Tuning a nanobody against a Cro/C1-type helix-turn-helix domain

The target was a Cro/C1-type helix-turn-helix domain protein, possibly represented here by just one domain.

Target sequence: MTGIEAIKQNMTLAELSRRLGITRGAVAQWKAKIPAERVLQIEKVTGIDRSILRPDLFSEEGHSA

The site took in helical residues at positions 9–10, 19, 43–46 and 50–52, along with neighbouring loops and parts of both chain ends. The binder was a nanobody, numbered sequentially along its chain rather than by an antibody scheme.

Starting nanobody: EVQLAESGGGLVEPGGSLRLSCAASGRLGRRYGMGWGRQAPGKQRELVATISSSGSLDYVDSVKGRFTISRDNAKNTVYLQMNSLKPEDTAVYYCNANWFDSSGTPSSSWGQGTQVTVSS

Computed backbone of the complex, before any changes:
Amino acid sequence: MTGIEAIKQNMTLAELSRRLGITRGAVAQWKAKIPAERVLQIEKVTGIDRSILRPDLFSEEGHSA
Amino acid sequence: EVQLAESGGGLVEPGGSLRLSCAASGRLGRRYGMGWGRQAPGKQRELVATISSSGSLDYVDSVKGRFTISRDNAKNTVYLQMNSLKPEDTAVYYCNANWFDSSGTPSSSWGQGTQVTVSS
């Protein structure tokens, strides 16, 4: 499950864009990869762990996840 | 498998208070986030309060200063203290959890919901 797919289980991307103060188009451009500078804000807003959002940037146990 | 059980909902007059609880049955592990969403009739469910795996808190503007989320990590339980309730807070309140299962796979779940009604 990608970070974007995890977010969509908790809120719409339209709601996410409102919470972040950016456009829906900006969120749509992320496709499969959340920008690194947004990860901690999204973790705060959604409750989804940063290692779920970007496993390539955040890991406490390994890189193979 | 993790199941979420909400409690504490009810009927309350405007200006009143309620405290919601949500207990997780099963193992959430060390890294999990929890939160509360609500869904009023005819509207989409909205996440109103969250506590992240790192302990960071967030609230939607409409509840800031009135609602407080807290967590007892030892019990895998999250609470929502709702003060100064308004009729527009009327909704079914759902508990949410985001965790890693025993295989390390990301998981997300919502509870069955508890009704909160604020009416004179």

All structures and binding effects described here were computed, and none was measured. Each variant carried substitutions in the binder and was compared with the current lead, initially the starting design, which could not be placed reliably on the target.

With Ser52→Ile + Ser108→Ala, predicted engagement with the target intensified greatly. A defined pose emerged, in which Ile52 of CDR2 rested against target Glu43 and Gly47, while Ala108 of CDR3 grazed target Gln9. Isoleucine offers more nonpolar surface than serine, which may have helped, although the two effects could not be separated. This variant became the current lead.

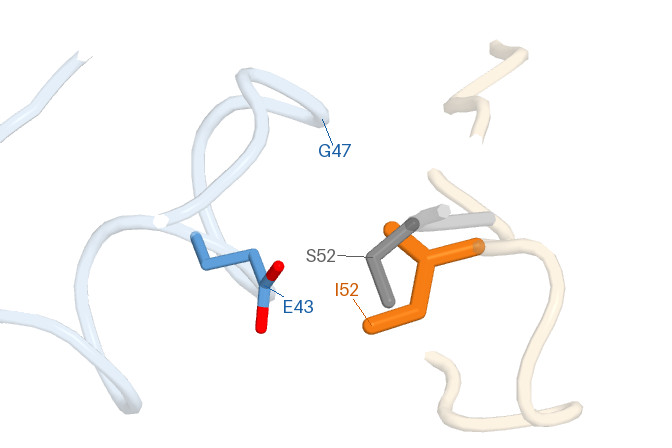
Ser52→Ile beside target Glu43 and Gly47, with the old side chain gray, the new one orange and target residues blue. The close-ups each come from a single predicted structure, whose polar contacts are dashed; the text follows the consensus of the predictions, so the two can differ.

Compared with the current lead, the binder carrying Asp58→Tyr + Asn96→Ser showed a large loss of predicted affinity. Asp58 in CDR2 had formed a salt bridge with target Arg19 and lain against target Lys44 and Val45; Asn96 in CDR3 had brushed target Asn10 and Thr46. The variant had no reliable pose. Removing an acid from between two basic residues was one plausible cause.

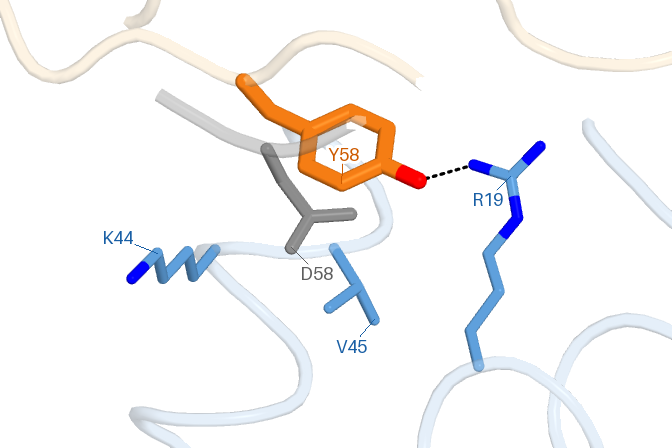
Asp58→Tyr with target Arg19, Lys44 and Val45.

In the calculations, Ile52→Ser + Asn98→Phe appeared to compromise binding severely. The restored serine kept only a faint contact with target Glu43. In CDR3, Asn98 had sat against target Gly47 and Ile48, whereas phenylalanine reached target Ala6, Gln9, Asn10 and Ile48. Neither that wider reach nor new packing by binder Leu47 and Thr50 rescued the pair.

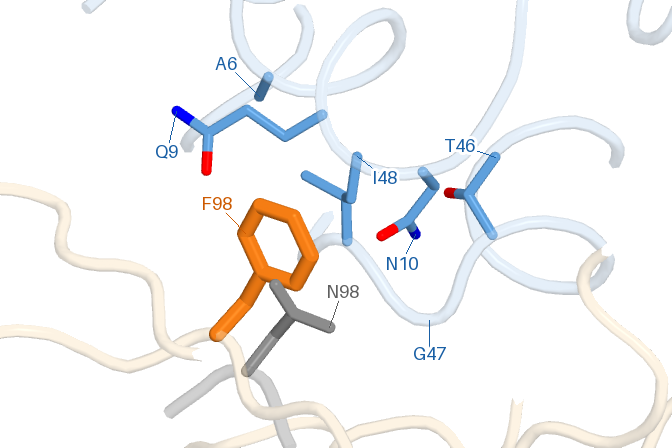
Asn98→Phe with target Ala6, Gln9, Asn10, Gly47 and Ile48.

The modelled affinity of the Arg27→Ser + Gly29→Leu variant was far lower than the current lead's. Neither CDR1 residue had made steady contact with the target, so the contacts did not explain why the pose became uncertain. The loop may have needed glycine's flexibility.

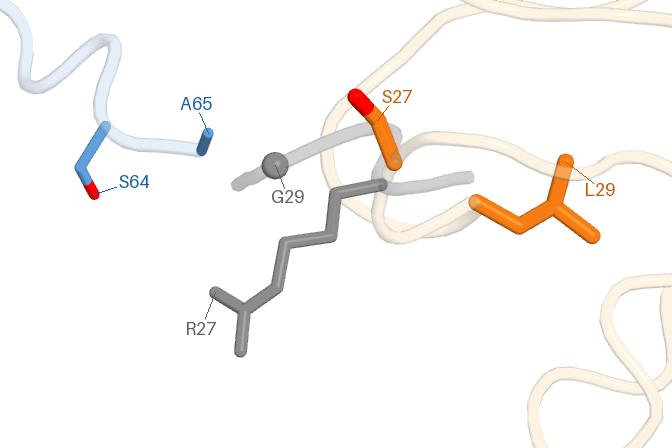
Arg27→Ser + Gly29→Leu laid onto the earlier pose, near target Ser64 and Ala65.

The affinity of the Ser56→Gly + Phe100→Trp variant was estimated to be higher than that of the current lead. In CDR3, Phe100 had contacted target Asp49, Ile52 and His63. Tryptophan lay against target Ser51, Ile52 and Glu60 and hydrogen-bonded to that serine, something phenylalanine's ring cannot do. In CDR2, glycine loosened position 56's contact with target Lys44. Tryptophan seemed the likelier contributor, and both substitutions were carried forward.

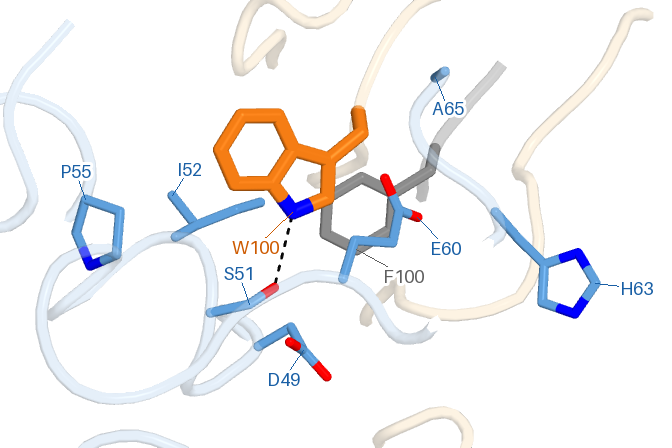
Phe100→Trp with target Asp49, Ser51, Ile52, Glu60 and His63.

Thr50→Ile + Asn96→Asp seemed to hurt predicted binding badly. Thr50 in CDR2 had hydrogen-bonded to the backbone of target Lys44, and Asn96 by now had a hydrogen bond to target Asn10. Isoleucine lacks the hydroxyl, and aspartate trades a donor group for a charge. Either could have accounted for the absence of a dependable pose.

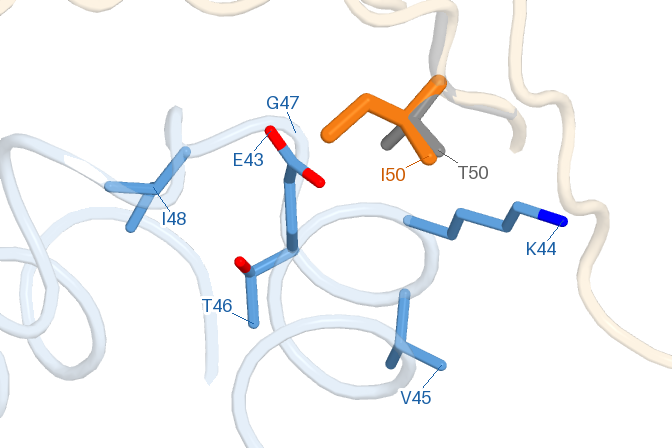
Thr50→Ile laid onto the earlier pose, with target residues Glu43 through Ile48.

With Trp100→Ser, predicted engagement faded sharply. Serine only skimmed target Ile52 and Glu60, and the hydrogen bond to target Ser51 disappeared. This single substitution suggested that a polar group was not enough here without a large ring to span the surface.

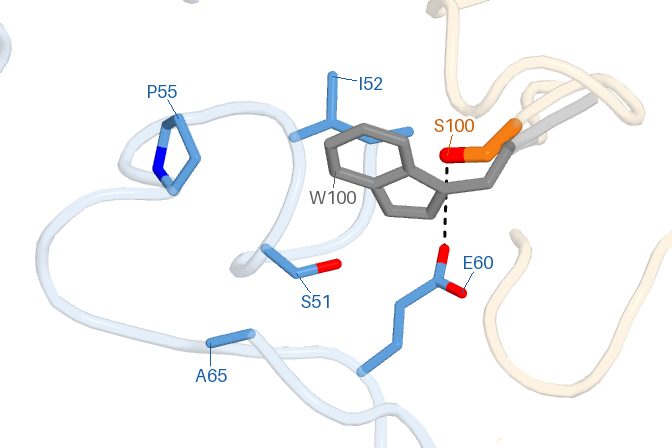
Trp100→Ser with target Ser51, Ile52, Pro55 and Glu60.

Against the current lead, the binder carrying Asn96→Gly showed a steep drop in computed affinity. Glycine removed the side chain that had bonded to target Asn10, and no convincing pose remained. Together with the serine and aspartate variants, this pointed to a need for the asparagine amide, whether for that bond or for supporting CDR3.

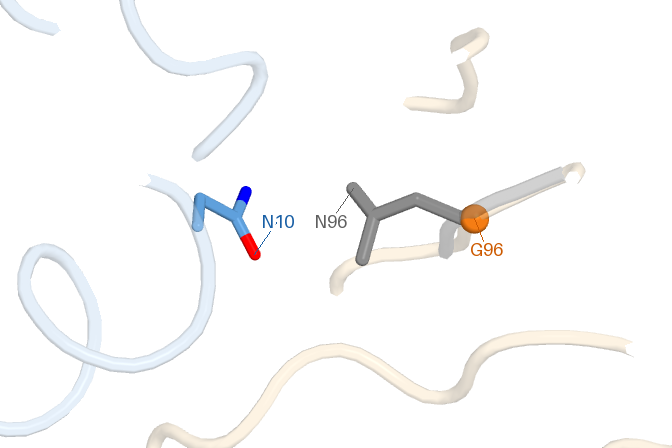
Asn96→Gly laid onto the earlier pose, with target Asn10.

According to the modelling, Ser54→Glu appeared to boost binding. The CDR2 serine had scarcely reached target Arg50, but the longer, acidic glutamate packed against it and formed a salt bridge, apparently outweighing its proximity to target Glu43. Binder Arg31 also gained a salt bridge to target Glu43, and binder Arg30 met target Glu61, though binder Ile52 lost contact with target Gly47. This variant became the current lead.

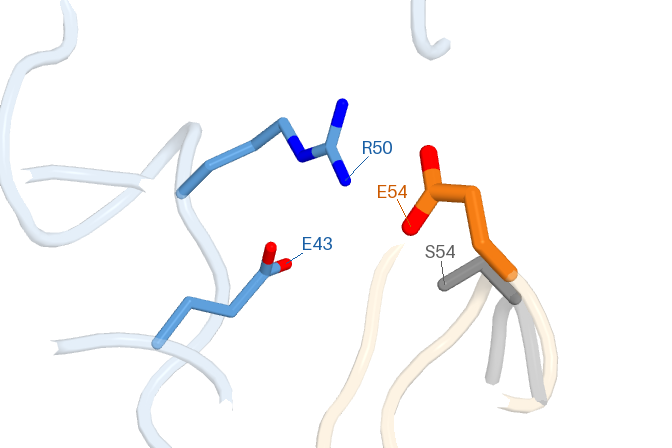
Ser54→Glu with target Glu43 and Arg50.

The Glu54→Arg + Asn98→Phe variant's predicted affinity was much lower than the current lead's. The first substitution put a positive charge where the partner of target Arg50 had been. The second removed an asparagine that now hydrogen-bonded to the backbone of target Gly47 and Asp49. The pose became unreliable, and either change could have been responsible.

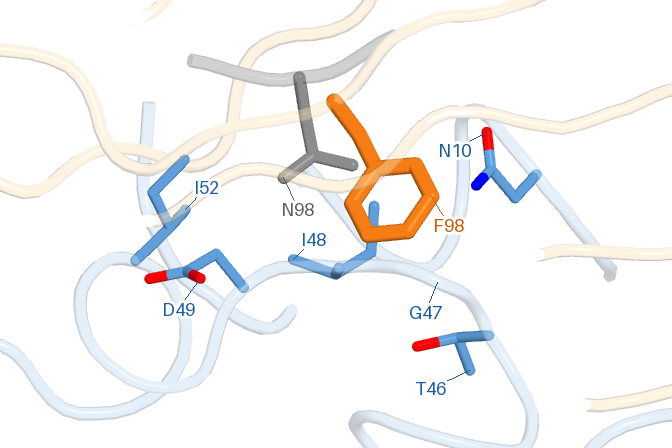
Asn98→Phe laid onto the earlier pose, with target Gly47, Ile48, Asp49 and Ile52.

For Ile52→Tyr + Ala108→Val, affinity was estimated to be far below that of the current lead. Binder Ile52 had packed against target Glu43 and Lys44, and Ala108 against target Met1. Tyrosine and valine made backbone hydrogen bonds involving target Glu43 and Gln9, respectively, but the pose shifted and binder Arg31 lost its salt bridge to target Glu43. The extra bulk may have displaced better interactions than it created.

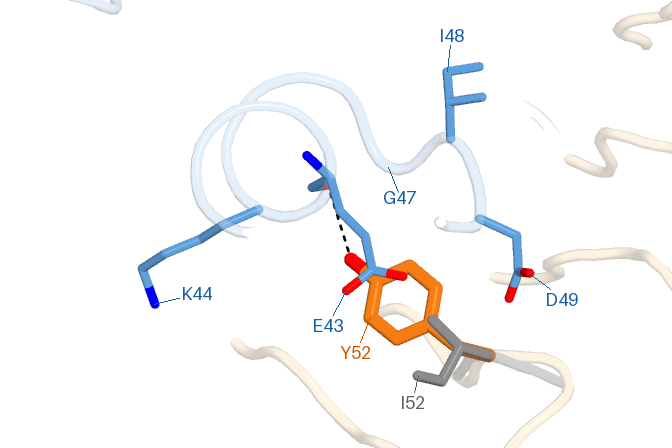
Ile52→Tyr, with the old binder laid onto the new pose, near target Glu43, Lys44, Gly47 and Asp49.

Arg30→Gly + Ser53→Phe seemed to hurt modelled binding. Arg30 in CDR1 had hydrogen-bonded to the backbone of target Glu61, while glycine made no lasting contact. In CDR2, phenylalanine merely grazed target Asp49, as serine had. Binder Asn98 also lost its bond to the backbone of target Asp49, so the cost may have spread across loops.

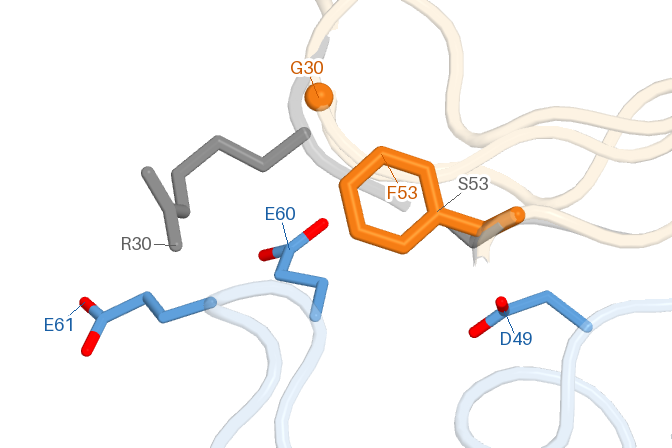
Arg30→Gly + Ser53→Phe with target Asp49, Glu60 and Glu61.

With Ser53→Asn + Asp58→Gly, predicted engagement fell off greatly, and the binder could not be placed with confidence. Ser53 had hardly touched the target, whereas Asp58 had rested on target Lys44 and Val45. As with the tyrosine variant, suspicion fell on losing the aspartate, but neither variant isolated it.

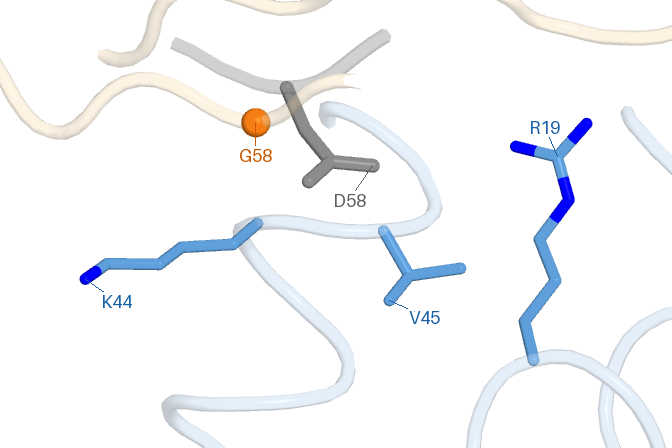
Asp58→Gly with target Arg19, Lys44 and Val45.

Relative to the current lead, the binder carrying Arg30→Lys + Ser53→Glu lost predicted affinity. Lysine kept the packing against target Glu61 but not the hydrogen bond, and glutamate sat at the edge of the similarly charged target Asp49. Binder Asn98 lost both bonds to the target backbone. Keeping a positive charge at position 30 was not sufficient in this pairing.

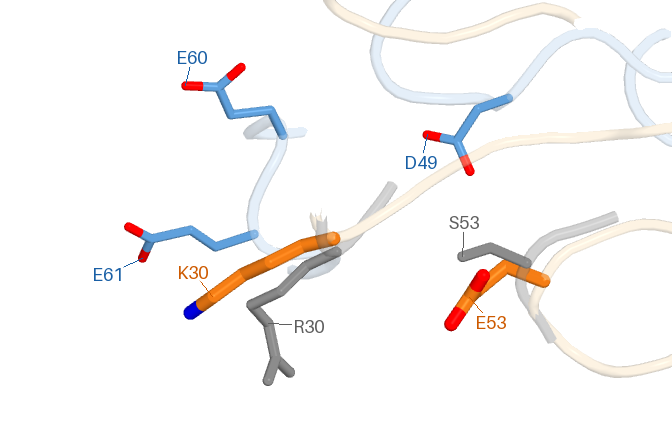
Arg30→Lys + Ser53→Glu with target Asp49, Glu60 and Glu61.

In the calculations, Arg31→Ala + Ser107→Arg appeared to weaken binding greatly. Arg31 in CDR1 had formed salt bridges with target Glu43 and Asp49, while alanine made no steady contact. Position 107 in CDR3 only exchanged a glancing contact with target Met1 for one with target Gln9. The pose shifted, and binder Glu54 lost its packing on target Arg50, suggesting that Arg31 had anchored this charged patch.

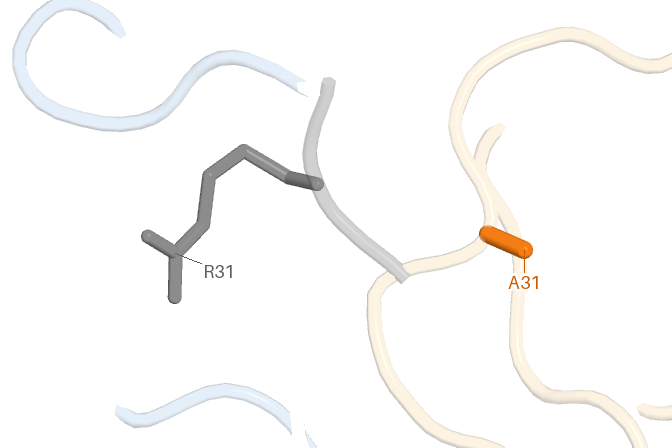
Arg31→Ala, with the old binder laid onto the new pose and no target residue close enough to draw.

The Asn98→Phe variant's computed affinity was far lower than the current lead's, and it had no trustworthy pose. Phenylalanine could not replace the amide's hydrogen bonds to the backbone of target Gly47 and Asp49, and its ring may also have fitted poorly. This substitution alone could therefore have explained both earlier setbacks that included it.

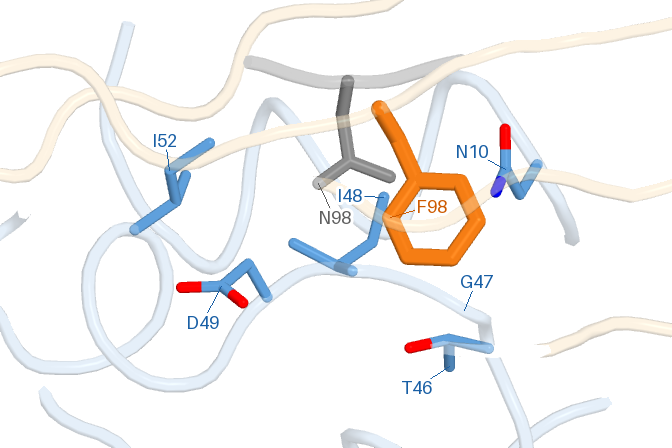
Asn98→Phe laid onto the earlier pose, with target Asn10, Gly47, Ile48, Asp49 and Ile52.

The best design overall carried Ser52→Ile + Ser54→Glu + Ser56→Gly + Phe100→Trp + Ser108→Ala. It was predicted to bind far better than the start, with moderate confidence in its interface.

Final nanobody: EVQLAESGGGLVEPGGSLRLSCAASGRLGRRYGMGWGRQAPGKQRELVATIISEGGLDYVDSVKGRFTISRDNAKNTVYLQMNSLKPEDTAVYYCNANWWDSSGTPSASWGQGTQVTVSS

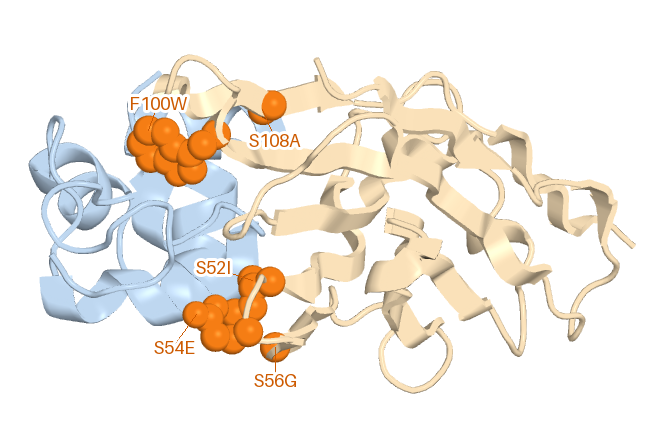
The whole final complex, with the target pale blue, the binder pale orange and side chains that differ from the start as orange spheres.

For this target, the predictions favored a binder that combined well-placed amides, a large aromatic ring and complementary charges. Single substitutions gave the clearest support: Asn96 facing target Asn10, Asn98 reaching the backbone of target Gly47 and Asp49, Trp100 covering target Ser51 and Ile52, and Glu54 pairing with target Arg50. Paired substitutions gave more tentative support to the binder's Arg30 and Arg31 against the target's acidic residues, and to Thr50's hydroxyl, Ile52's compact nonpolar side chain and Asp58's acid around target residues 43–47. The predictions argued against stripping the side chain from binder position 96, putting phenylalanine at 98 or shrinking 100 to serine. Less firmly, they discouraged a positive charge at 54, extra bulk at 52 and 108, and assuming that CDR1 residues without target contacts were free to change.